Q: What is the target, and where does the binder sit?

A: It is a lipocalin-like domain-containing protein from Bacteroides. The site combines a helical stretch rich in positive charge, strands bearing hydrophobic side chains, and the surrounding loops.

Q: The target sequence is: MIACSNNQNMLVGKWKLVNTSSPQRMNKSLEKGLIWEFNEDNTYTSSSFEGVNSQGGWRAEGSILYMTDAGIADKDNTVGEMEMIKLTEDNLTVRISNGHDWIDLMFQKMIE

The starting antibody Fv, with its heavy and light variable domains, is: VH: EVTLKESGPALVKPTQTLTLTCTFSGFGAADMFGTFGWIRQPPGKALEWLANIDYEEDKYYNPSLKNRLTISKDTSKNQVVLTMTNMDPVDTATYYCARENILGRTVWGQGTMVTVSS VL: DIQMTQSPSSLSASVGDRVTITCLASEDIDDFLAWYQQKPGKAPKLLIYAADRLQSGVPSRFSGSGSGTDYTLTISSLQPEDFATYYCQQYDSDLWTFGGGTKVEIK

Folding the sequences together gives this model.
């Protein structure tokens, strides 16, 4: 329970992608209304206007969001380590980085 | 680390339909938004792109082969599938699956050799 | 679609030489360009992505440069293990295209 934090409680809920630092690479997700739903049981879904696209597990440790993808044979692999560069009750910005390049994804929390 | 493995028949007769499967595992965050592609290389010749499927499942095909190709993704099996109809001996090549993540890095499978002959 | 013209198609050089390979895109590809090394019987290996970013584990003698439509791969001091065929690839569009390849032979 070392990673249990206020950030995990704040993340629970539905988050809609509203902006990105690279629209030309993410414009389809903006148009199709990408939604991440983080559940209290540490499961998530990724969905769009067309339905559920994927699901898996999540957790947060400090400023790092970890996600895994359901349907992958190796569920022990972390799908990604993303830095939460902003997290409030209403706004989430995550950064996907390889140390040289990065893309920010900006989500707004959806009303229940 | 993402890994990709191509599978399919090593030998196909002319006019038959080729079905190739790319099985993937080991995702990172940038891979959630990645693109899968199929590329082939005839013996001793250059790389030729065949088809892509992106994370939104939009599909793109080499215009010279468009009528013969179908790409799909089966998320329940972690597979990307390429179907190529009406095979001919000139289609003999090594077929590669590749994936580009949203940050522009690629990973390639080992490739699978497909021979088309009577 | 975007066409990639790669030159030369082959070259011979000595160990220690500086080697340059050029790709011309038929339209601006906004630095969405990769360089690959391929040895016989092997899958292509990524060297450079985003025109000038060195892939992890690739020796620093490899570098990429250029912008717009004109891109160059440079090997600053050719080594015996660099004996291979090199390809450029654009990924600015959803239809990937490859250059025709450059075979590098060590003399």
């Amino acid at each position: 329970m070392i990673a249990c934090s206020n950030n995990q409680n704040m993340l629970v809920g539905k988050w809609k992608l509203v902006n990105t630092s690279s629209p030309q690479r993410m414009n389809k997700s903006l148009e199709k209304g990408l939604i991440w739903e983080f559940n209290e049981d540490n499961t998530y879904t990724s969905s769009s206007f067309e339905g559920v696209n994927s699901q898996g597990g999540w957790r947060a440790e400090g400023s790092i969001l970890y996600m895994t993808d359901a349907g992958i044979a190796d569920k022990d692999n972390t799908v990604g380590e993303m830095e939460m560069i902003k997290l409030t009750e209403d706004n989430l910005t995550v950064r996907i980085s390889n140390g040289h390049d990065w893309i920010d994804l900006m989500f707004q929390k959806m009303i229940e | 680390e993402v890994t990709l493995k191509e599978s399919g028949p090593a030998l196909v007769k002319p006019t038959q339909t080729l079905t190739l499967t790319c099985t993937f595992s080991g995702f990172g965050a940038a891979d959630m938004f990645g693109t899968f592609g199929w590329i082939r290389q005839p013996p001793g010749k250059a790389l030729e792109w065949l088809a892509n499927i992106d994370y939104e499942e939009d599909k793109y095909y080499n215009p010279s082969l468009k009528n013969r190709l179908t790409i799909s993704k089966d998320t329940s099996k972690n597979q990307v599938v390429l179907t190529m109809t009406n095979m001919d001996p000139v289609d003999t090549a090594t077929y590669y699956c590749a994936r580009e993540n949203i940050l522009g890095r690629t990973v390639w499978g080992q490739g699978t050799m497909v021979t088309v002959s009577s | 679609d975007i066409q990639m013209t790669q030159s030369p198609s082959s070259l011979s050089a000595s160990v220690g030489d500086r080697v340059t390979i050029t790709c011309l895109a038929s339209e601006d590809i906004d630095d969405f360009l990769a360089w690959y090394q391929q040895k016989p019987g092997k899958a292509p290996k990524l060297l450079i992505y985003a025109a000038d970013r060195l892939q992890s584990g690739v020796p620093s003698r490899f570098s990429g440069s250029g912008s717009g439509t004109d891109y160059t791969l440079t090997i600053s001091s050719l080594q015996p293990e660099d004996f291979a065929t090199y390809y450029c690839q654009q990924y600015d569009s959803d239809l990937w295209t490859f250059g025709g390849g450059t075979k590098v032979e060590i003399k």

How are its mutants judged?

A: Every structure and binding outcome here comes from computation, with no measurement behind it. Each mutant is compared with the parent sequence, the best design up to that point. Numbering runs sequentially along each chain, and binder residues are marked heavy or light.

Q: Heavy Leu103, in CDR-H3, rests against target Ser97, Asn98, Asp101, Trp102 and Ile103. With histidine in its place, is predicted binding tighter or looser?

A: Neither; it is predicted to bind about as well. Histidine keeps most of those neighbours and hydrogen-bonds to the backbone of target Ile96. That bond may only repay the cost of burying a more polar side chain.

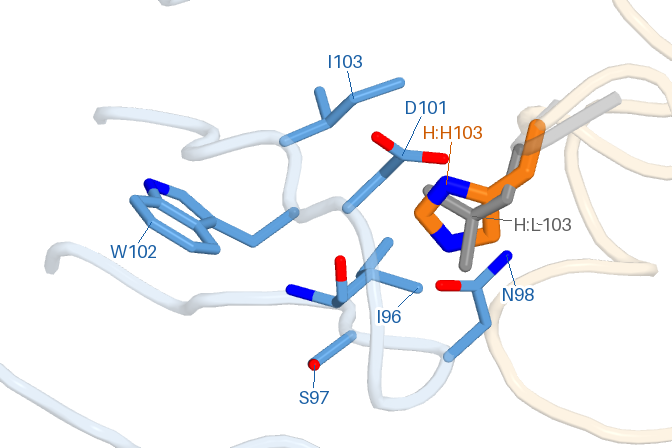
Histidine (orange) in place of heavy Leu103 (gray), with target Ile96, Ser97, Asn98, Asp101, Trp102 and Ile103 in blue. Throughout, dashed lines are the polar contacts of just the one model drawn; the text counts only contacts that most of the models share.

Q: Would tyrosine in place of that same heavy Leu103 help or hurt?

A: Neither, really, in the prediction. Tyrosine hydrogen-bonds to the backbone of target Ile96 and Ser97, while heavy Phe27 loses touch with target Val79. The position seems to tolerate quite different side chains, and leucine stays.

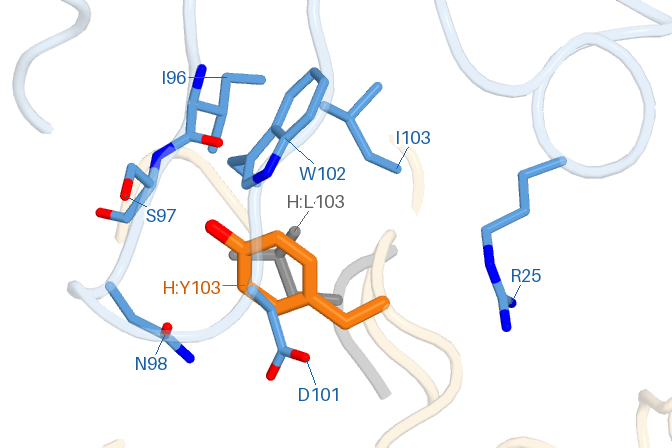
Tyrosine in place of heavy Leu103, with target residues including Ile96, Ser97, Asn98 and Trp102.

Q: Heavy Arg105, also in CDR-H3, only grazes target Asn98 and His100. Is glutamate in its place an improvement?

A: Yes, a large predicted improvement, and this becomes the parent sequence. Glutamate settles against target Asn98 and hydrogen-bonds to it, though the contact of heavy Phe27 with target Val79 is lost. A shorter side chain that accepts hydrogen bonds probably suits the asparagine amide better than long, positive arginine does.

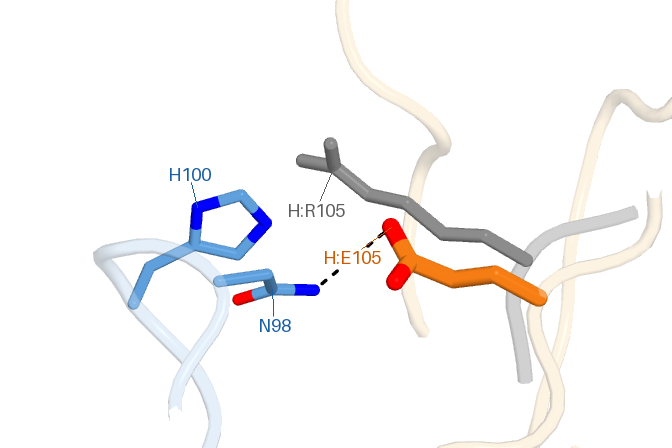
Glutamate in place of heavy Arg105, with target Asn98 and His100.

Q: Heavy Gly28 brushes target Gly80. Heavy Ile102 makes a backbone hydrogen bond to target Arg25 and lies against target Met26 and Ile103. How does recognition change with threonine in place of heavy Gly28 and valine in place of heavy Ile102?

A: Predicted recognition improves, and both substitutions carry forward. Threonine still only brushes target Gly80, while valine keeps the backbone bond and target Ile103 but, in this model, leaves Met26. These contacts do not explain the gain, and neither substitution can be credited alone.

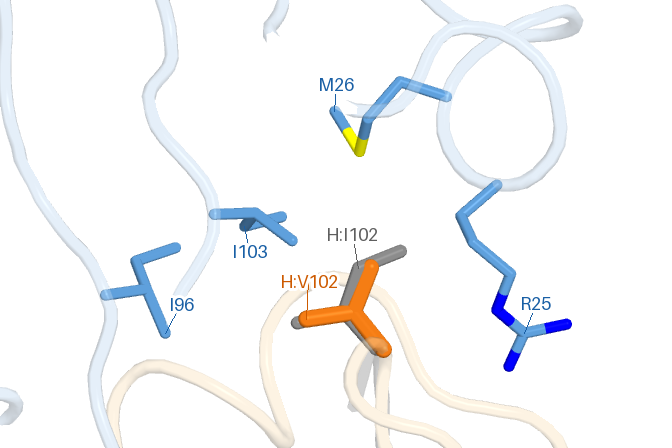
Valine in place of heavy Ile102, with target Arg25, Met26, Ile96 and Ile103.

Q: Heavy Tyr55, in CDR-H2, hydrogen-bonds to target Ser29. Does phenylalanine in its place tighten or loosen modelled binding?

A: Neither; the expected binding is about the same. The bond goes with the hydroxyl, and heavy Glu56 loses its hydrogen bond to target Asn53. Both bonds appear to contribute little in this parent sequence.

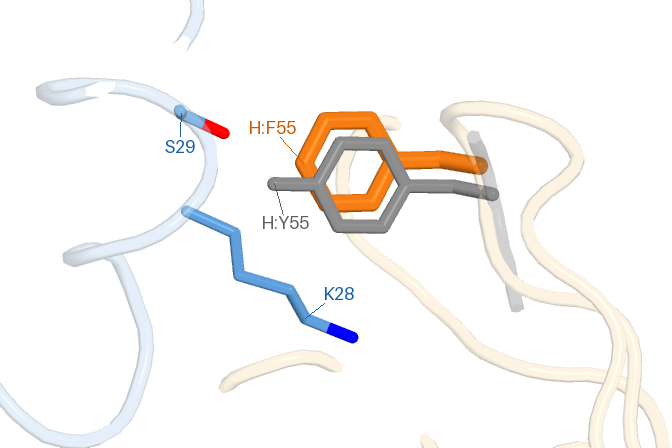
Phenylalanine in place of heavy Tyr55, with target Lys28 and Ser29.

Q: Would serine in place of heavy Tyr55, a hydroxyl without the ring, help or hurt?

A: Neither, by the prediction, so tyrosine stays. Serine scarcely reaches target Asn53, and heavy Asp58 loses its salt bridge to target Lys28. The ring also seems dispensable in this setting.

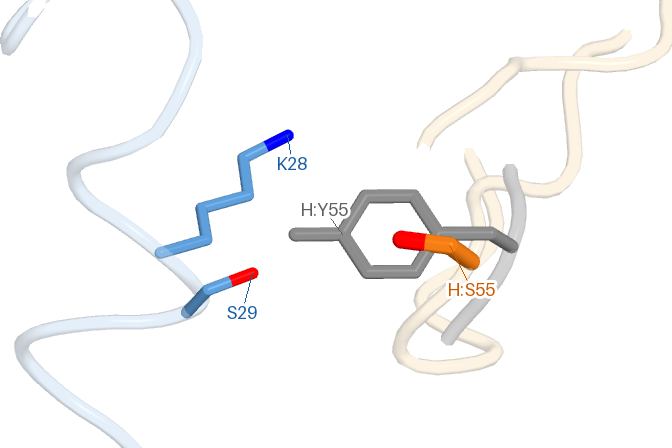
Serine in place of heavy Tyr55, with target Lys28 and Ser29.

Q: Heavy Glu56 leans on target Lys32 and hydrogen-bonds to target Asn53. Does tyrosine in its place improve on the parent sequence?

A: Yes, it is a predicted improvement, and it is kept. Tyrosine spreads across target Lys28, Ser29, Lys32, Ser48 and Asn53, hydrogen-bonding to Ser29. Heavy Tyr55 trades its bond to that serine for bonds to target Ser46 and Ser54, and meets target Asn53. The broad ring probably fits against the lysines' hydrocarbon stems, and the better fit of both tyrosines seems to outweigh a lost salt bridge between light Asp94 and target Lys28.

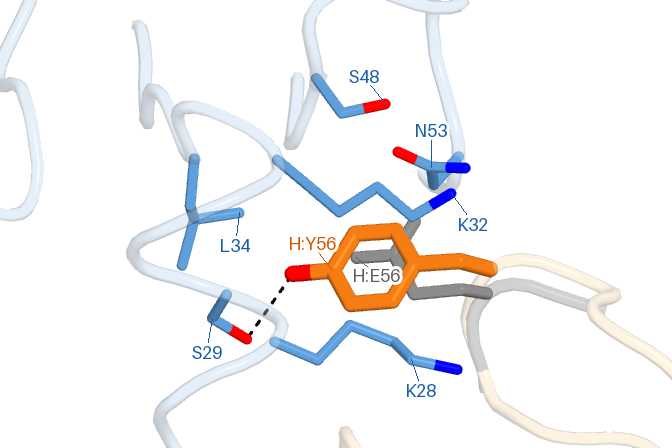
Tyrosine in place of heavy Glu56, with target Lys28, Ser29, Lys32, Leu34, Ser48 and Asn53.

Q: Given those contacts, how is recognition altered by asparagine in place of heavy Tyr55 together with valine in place of heavy Tyr56?

A: Modelled recognition worsens, so both tyrosines stay. Asparagine only skims target Ser29 and Asn53, and valine retains just target Lys32. Heavy Asp54 and Asp58 also lose their salt bridges to target Lys28. The smaller pair probably covers this surface poorly, though the blame cannot be divided between them.

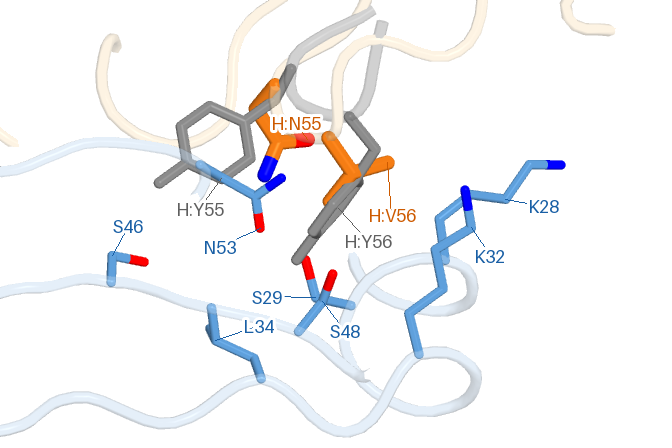
Asparagine and valine in place of heavy Tyr55 and Tyr56, with target residues including Lys28, Ser29, Lys32 and Asn53.

Q: Heavy Phe33, in CDR-H1, nestles among target Met26, Leu34, Trp36 and Leu105. Heavy Asp58 forms salt bridges with target Lys28 and Lys32, near the like-charged target Glu50. With leucine in place of heavy Phe33 and tryptophan in place of heavy Asp58, is predicted binding tighter or looser?

A: Far looser, by the prediction, and the pair is dropped. Leucine reaches only target Leu34. Tryptophan lies against target Lys32 and Glu50 but cannot form salt bridges, and heavy Asp54 loses its bridge to target Lys28 too. An underfilled hydrophobic patch, lost charge pairing or both could be responsible.

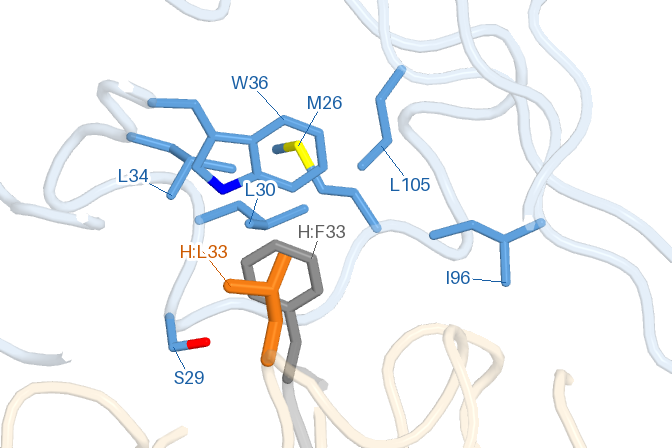
Leucine in place of heavy Phe33, with target residues including Met26, Leu34, Trp36 and Leu105.

Q: Heavy Phe27 contacts target Thr68, Asp69, Ile72, Thr78 and Gly80, and light Asp30 hydrogen-bonds to target Gln24. Would alanine in place of heavy Phe27 plus glycine in place of light Asp30 help or hurt?

A: Neither, as computed, and the parent sequence stands. Alanine just grazes target Ile72 and Val79, and glycine has no lasting contact, while heavy Met32 gains one with target Met82. The lost interactions may be peripheral, or partly compensated.

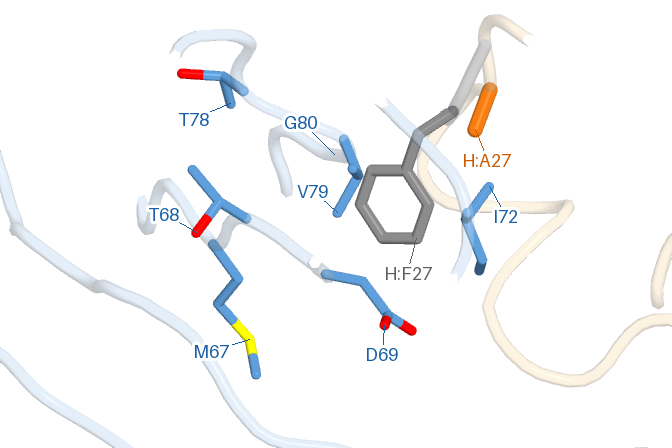
Alanine in place of heavy Phe27, with target residues including Thr68, Asp69, Ile72, Thr78 and Gly80.

Q: Is threonine in place of light Asp30, the partner of target Gln24, an improvement?

A: No, it is predicted to be on par. Threonine makes no consistent contact, which again suggests that the bond to target Gln24 matters little.

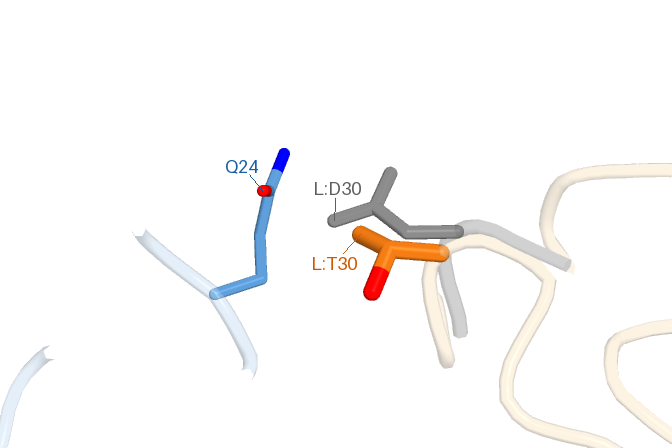
Threonine in place of light Asp30, with target Gln24.

Q: Light Phe32 sits against target Gln24 and Arg25. How does asparagine in its place alter recognition?

A: Predicted recognition is essentially unchanged. Asparagine hardly reaches either residue, so this CDR-L1 ring probably carries little of the interface.

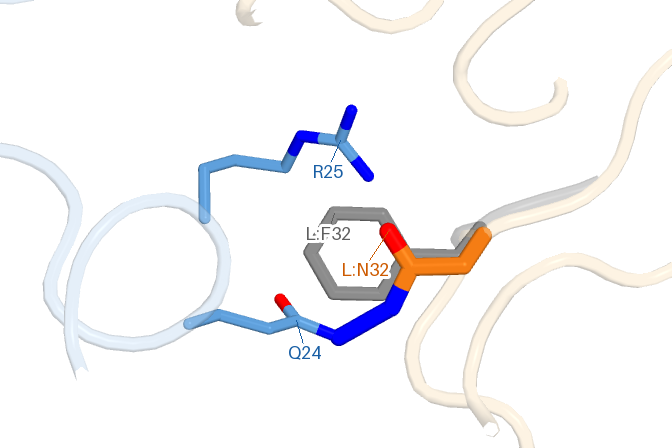
Asparagine in place of light Phe32, with target Gln24 and Arg25.

Q: Heavy Phe27 lies along the target loop around Ile72. Is a mutant with histidine in its place expected to bind more tightly or more loosely?

A: Neither; it is expected to bind about as well. Histidine keeps only target Ile72. As with alanine, the broad contact of phenylalanine appears unnecessary.

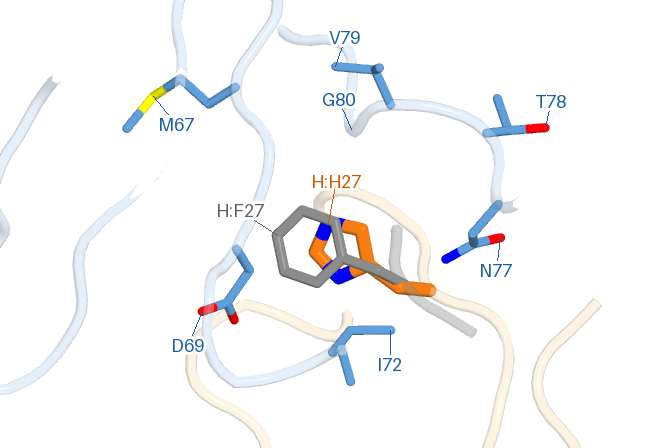
Histidine in place of heavy Phe27, with target residues including Asp69, Ile72, Thr78 and Gly80.

Q: Light Asp92, in CDR-L3, has no persistent contact with the target. Would threonine in its place help or hurt?

A: Neither, in the model. Threonine also stays clear of the target. Target Arg25 loses a salt bridge with heavy Glu100 and a backbone hydrogen bond with heavy Asn101, apparently at little cost.

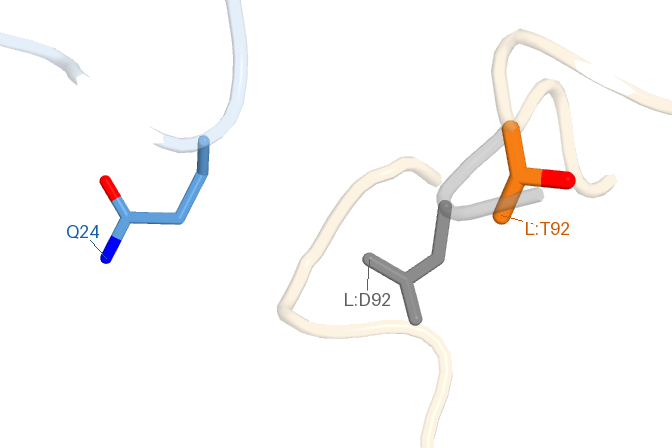
Threonine in place of light Asp92, with target Gln24.

Q: Heavy Tyr60 hydrogen-bonds to target Lys28. Is phenylalanine in its place an improvement?

A: No, the prediction puts it level with the parent sequence. The ring only brushes the lysine, so the hydroxyl seems optional. Heavy Glu100 and Asn101 again release target Arg25, while heavy Leu103 gains a backbone hydrogen bond to it.

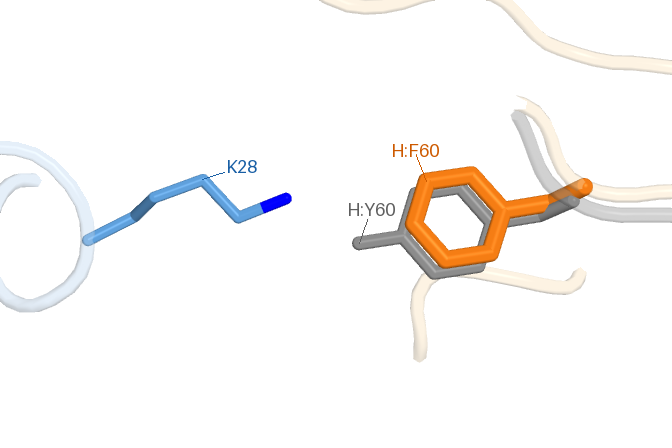
Phenylalanine in place of heavy Tyr60, with target Lys28.

Q: Heavy Tyr56 covers the patch around target Ser29, and heavy Glu105 bonds to target Asn98. What happens to recognition with valine in place of heavy Tyr56 and alanine in place of heavy Glu105?

A: Predicted recognition worsens greatly, and neither substitution is kept. Valine touches only target Lys32, and alanine loses hold of the target. Heavy Tyr55 leaves target Ser46, Asn53 and Ser54 for Ser29, and light Asp94 regains its bridge to target Lys28. Both removed side chains are favorable when introduced singly, so both losses probably contribute.

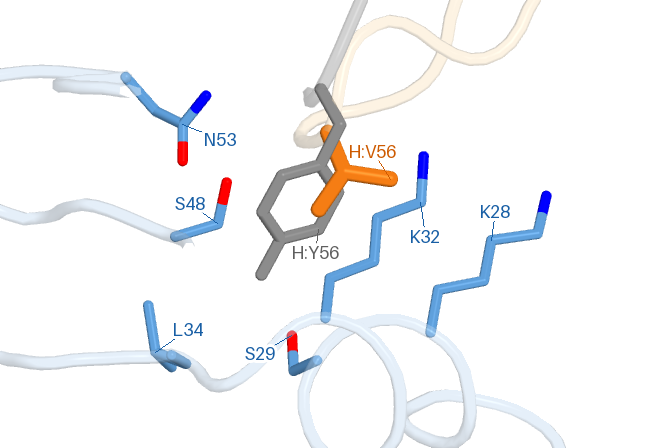
Valine in place of heavy Tyr56, with target Lys28, Ser29, Lys32, Leu34, Ser48 and Asn53.

Q: Light Leu95 makes no regular contact with the target. Does proline in its place make computed binding tighter or looser?

A: Computed binding is looser, so leucine stays. Proline does not engage the target either, and heavy Phe27 loses target Thr68 and Gly80. That hardly explains the result, since other mutants shed those contacts harmlessly. Proline's constrained backbone may reshape CDR-L3 and disturb the neighbouring loops.

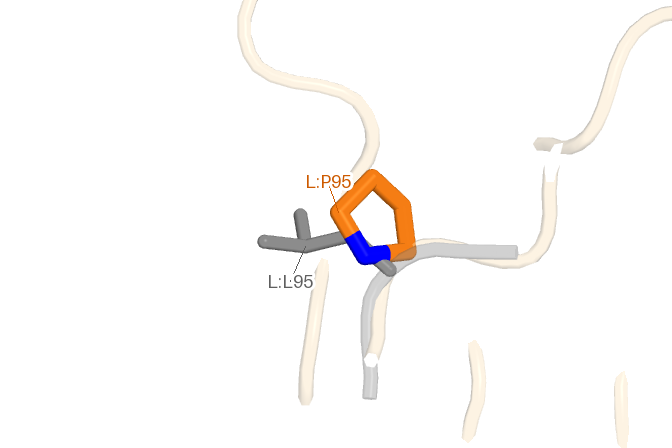
Proline in place of light Leu95, with no target residue near enough to be drawn.

Q: Which design comes out best overall?

A: The one with threonine in place of heavy Gly28, tyrosine in place of heavy Glu56, valine in place of heavy Ile102 and glutamate in place of heavy Arg105. It is predicted to be far better than the start, and its interface is modelled with confidence.

Its sequence is: VH: EVTLKESGPALVKPTQTLTLTCTFSGFTAADMFGTFGWIRQPPGKALEWLANIDYYEDKYYNPSLKNRLTISKDTSKNQVVLTMTNMDPVDTATYYCARENVLGETVWGQGTMVTVSS VL: DIQMTQSPSSLSASVGDRVTITCLASEDIDDFLAWYQQKPGKAPKLLIYAADRLQSGVPSRFSGSGSGTDYTLTISSLQPEDFATYYCQQYDSDLWTFGGGTKVEIK

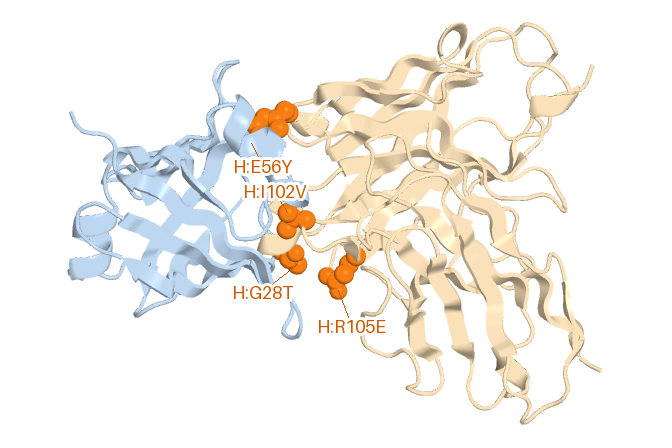
The whole final complex, with the target pale blue, the binder pale orange and the side chains that differ from the start as orange spheres.

Q: What does this target want from a binder?

A: The predictions most clearly favor glutamate at heavy 105, hydrogen-bonding to target Asn98, and tyrosine at heavy 56, covering the helix around target Ser29 with heavy Tyr55 beside it. Heavy Thr28 and Val102 are favored as a pair. Less directly, they support a large hydrophobic ring at heavy 33 for the patch around target Trp36, and acidic side chains at heavy 54 and 58 facing the target's lysines.

Heavy 27, 60 and 103 and light 30, 32 and 92 tolerate the substitutions tried, and an extra hydrogen bond is no guarantee of a gain. The predictions argue against shrinking heavy Tyr56 along with heavy Tyr55 or Glu105, giving up the heavy Phe33 ring and heavy Asp58 charge together, and placing proline at light 95.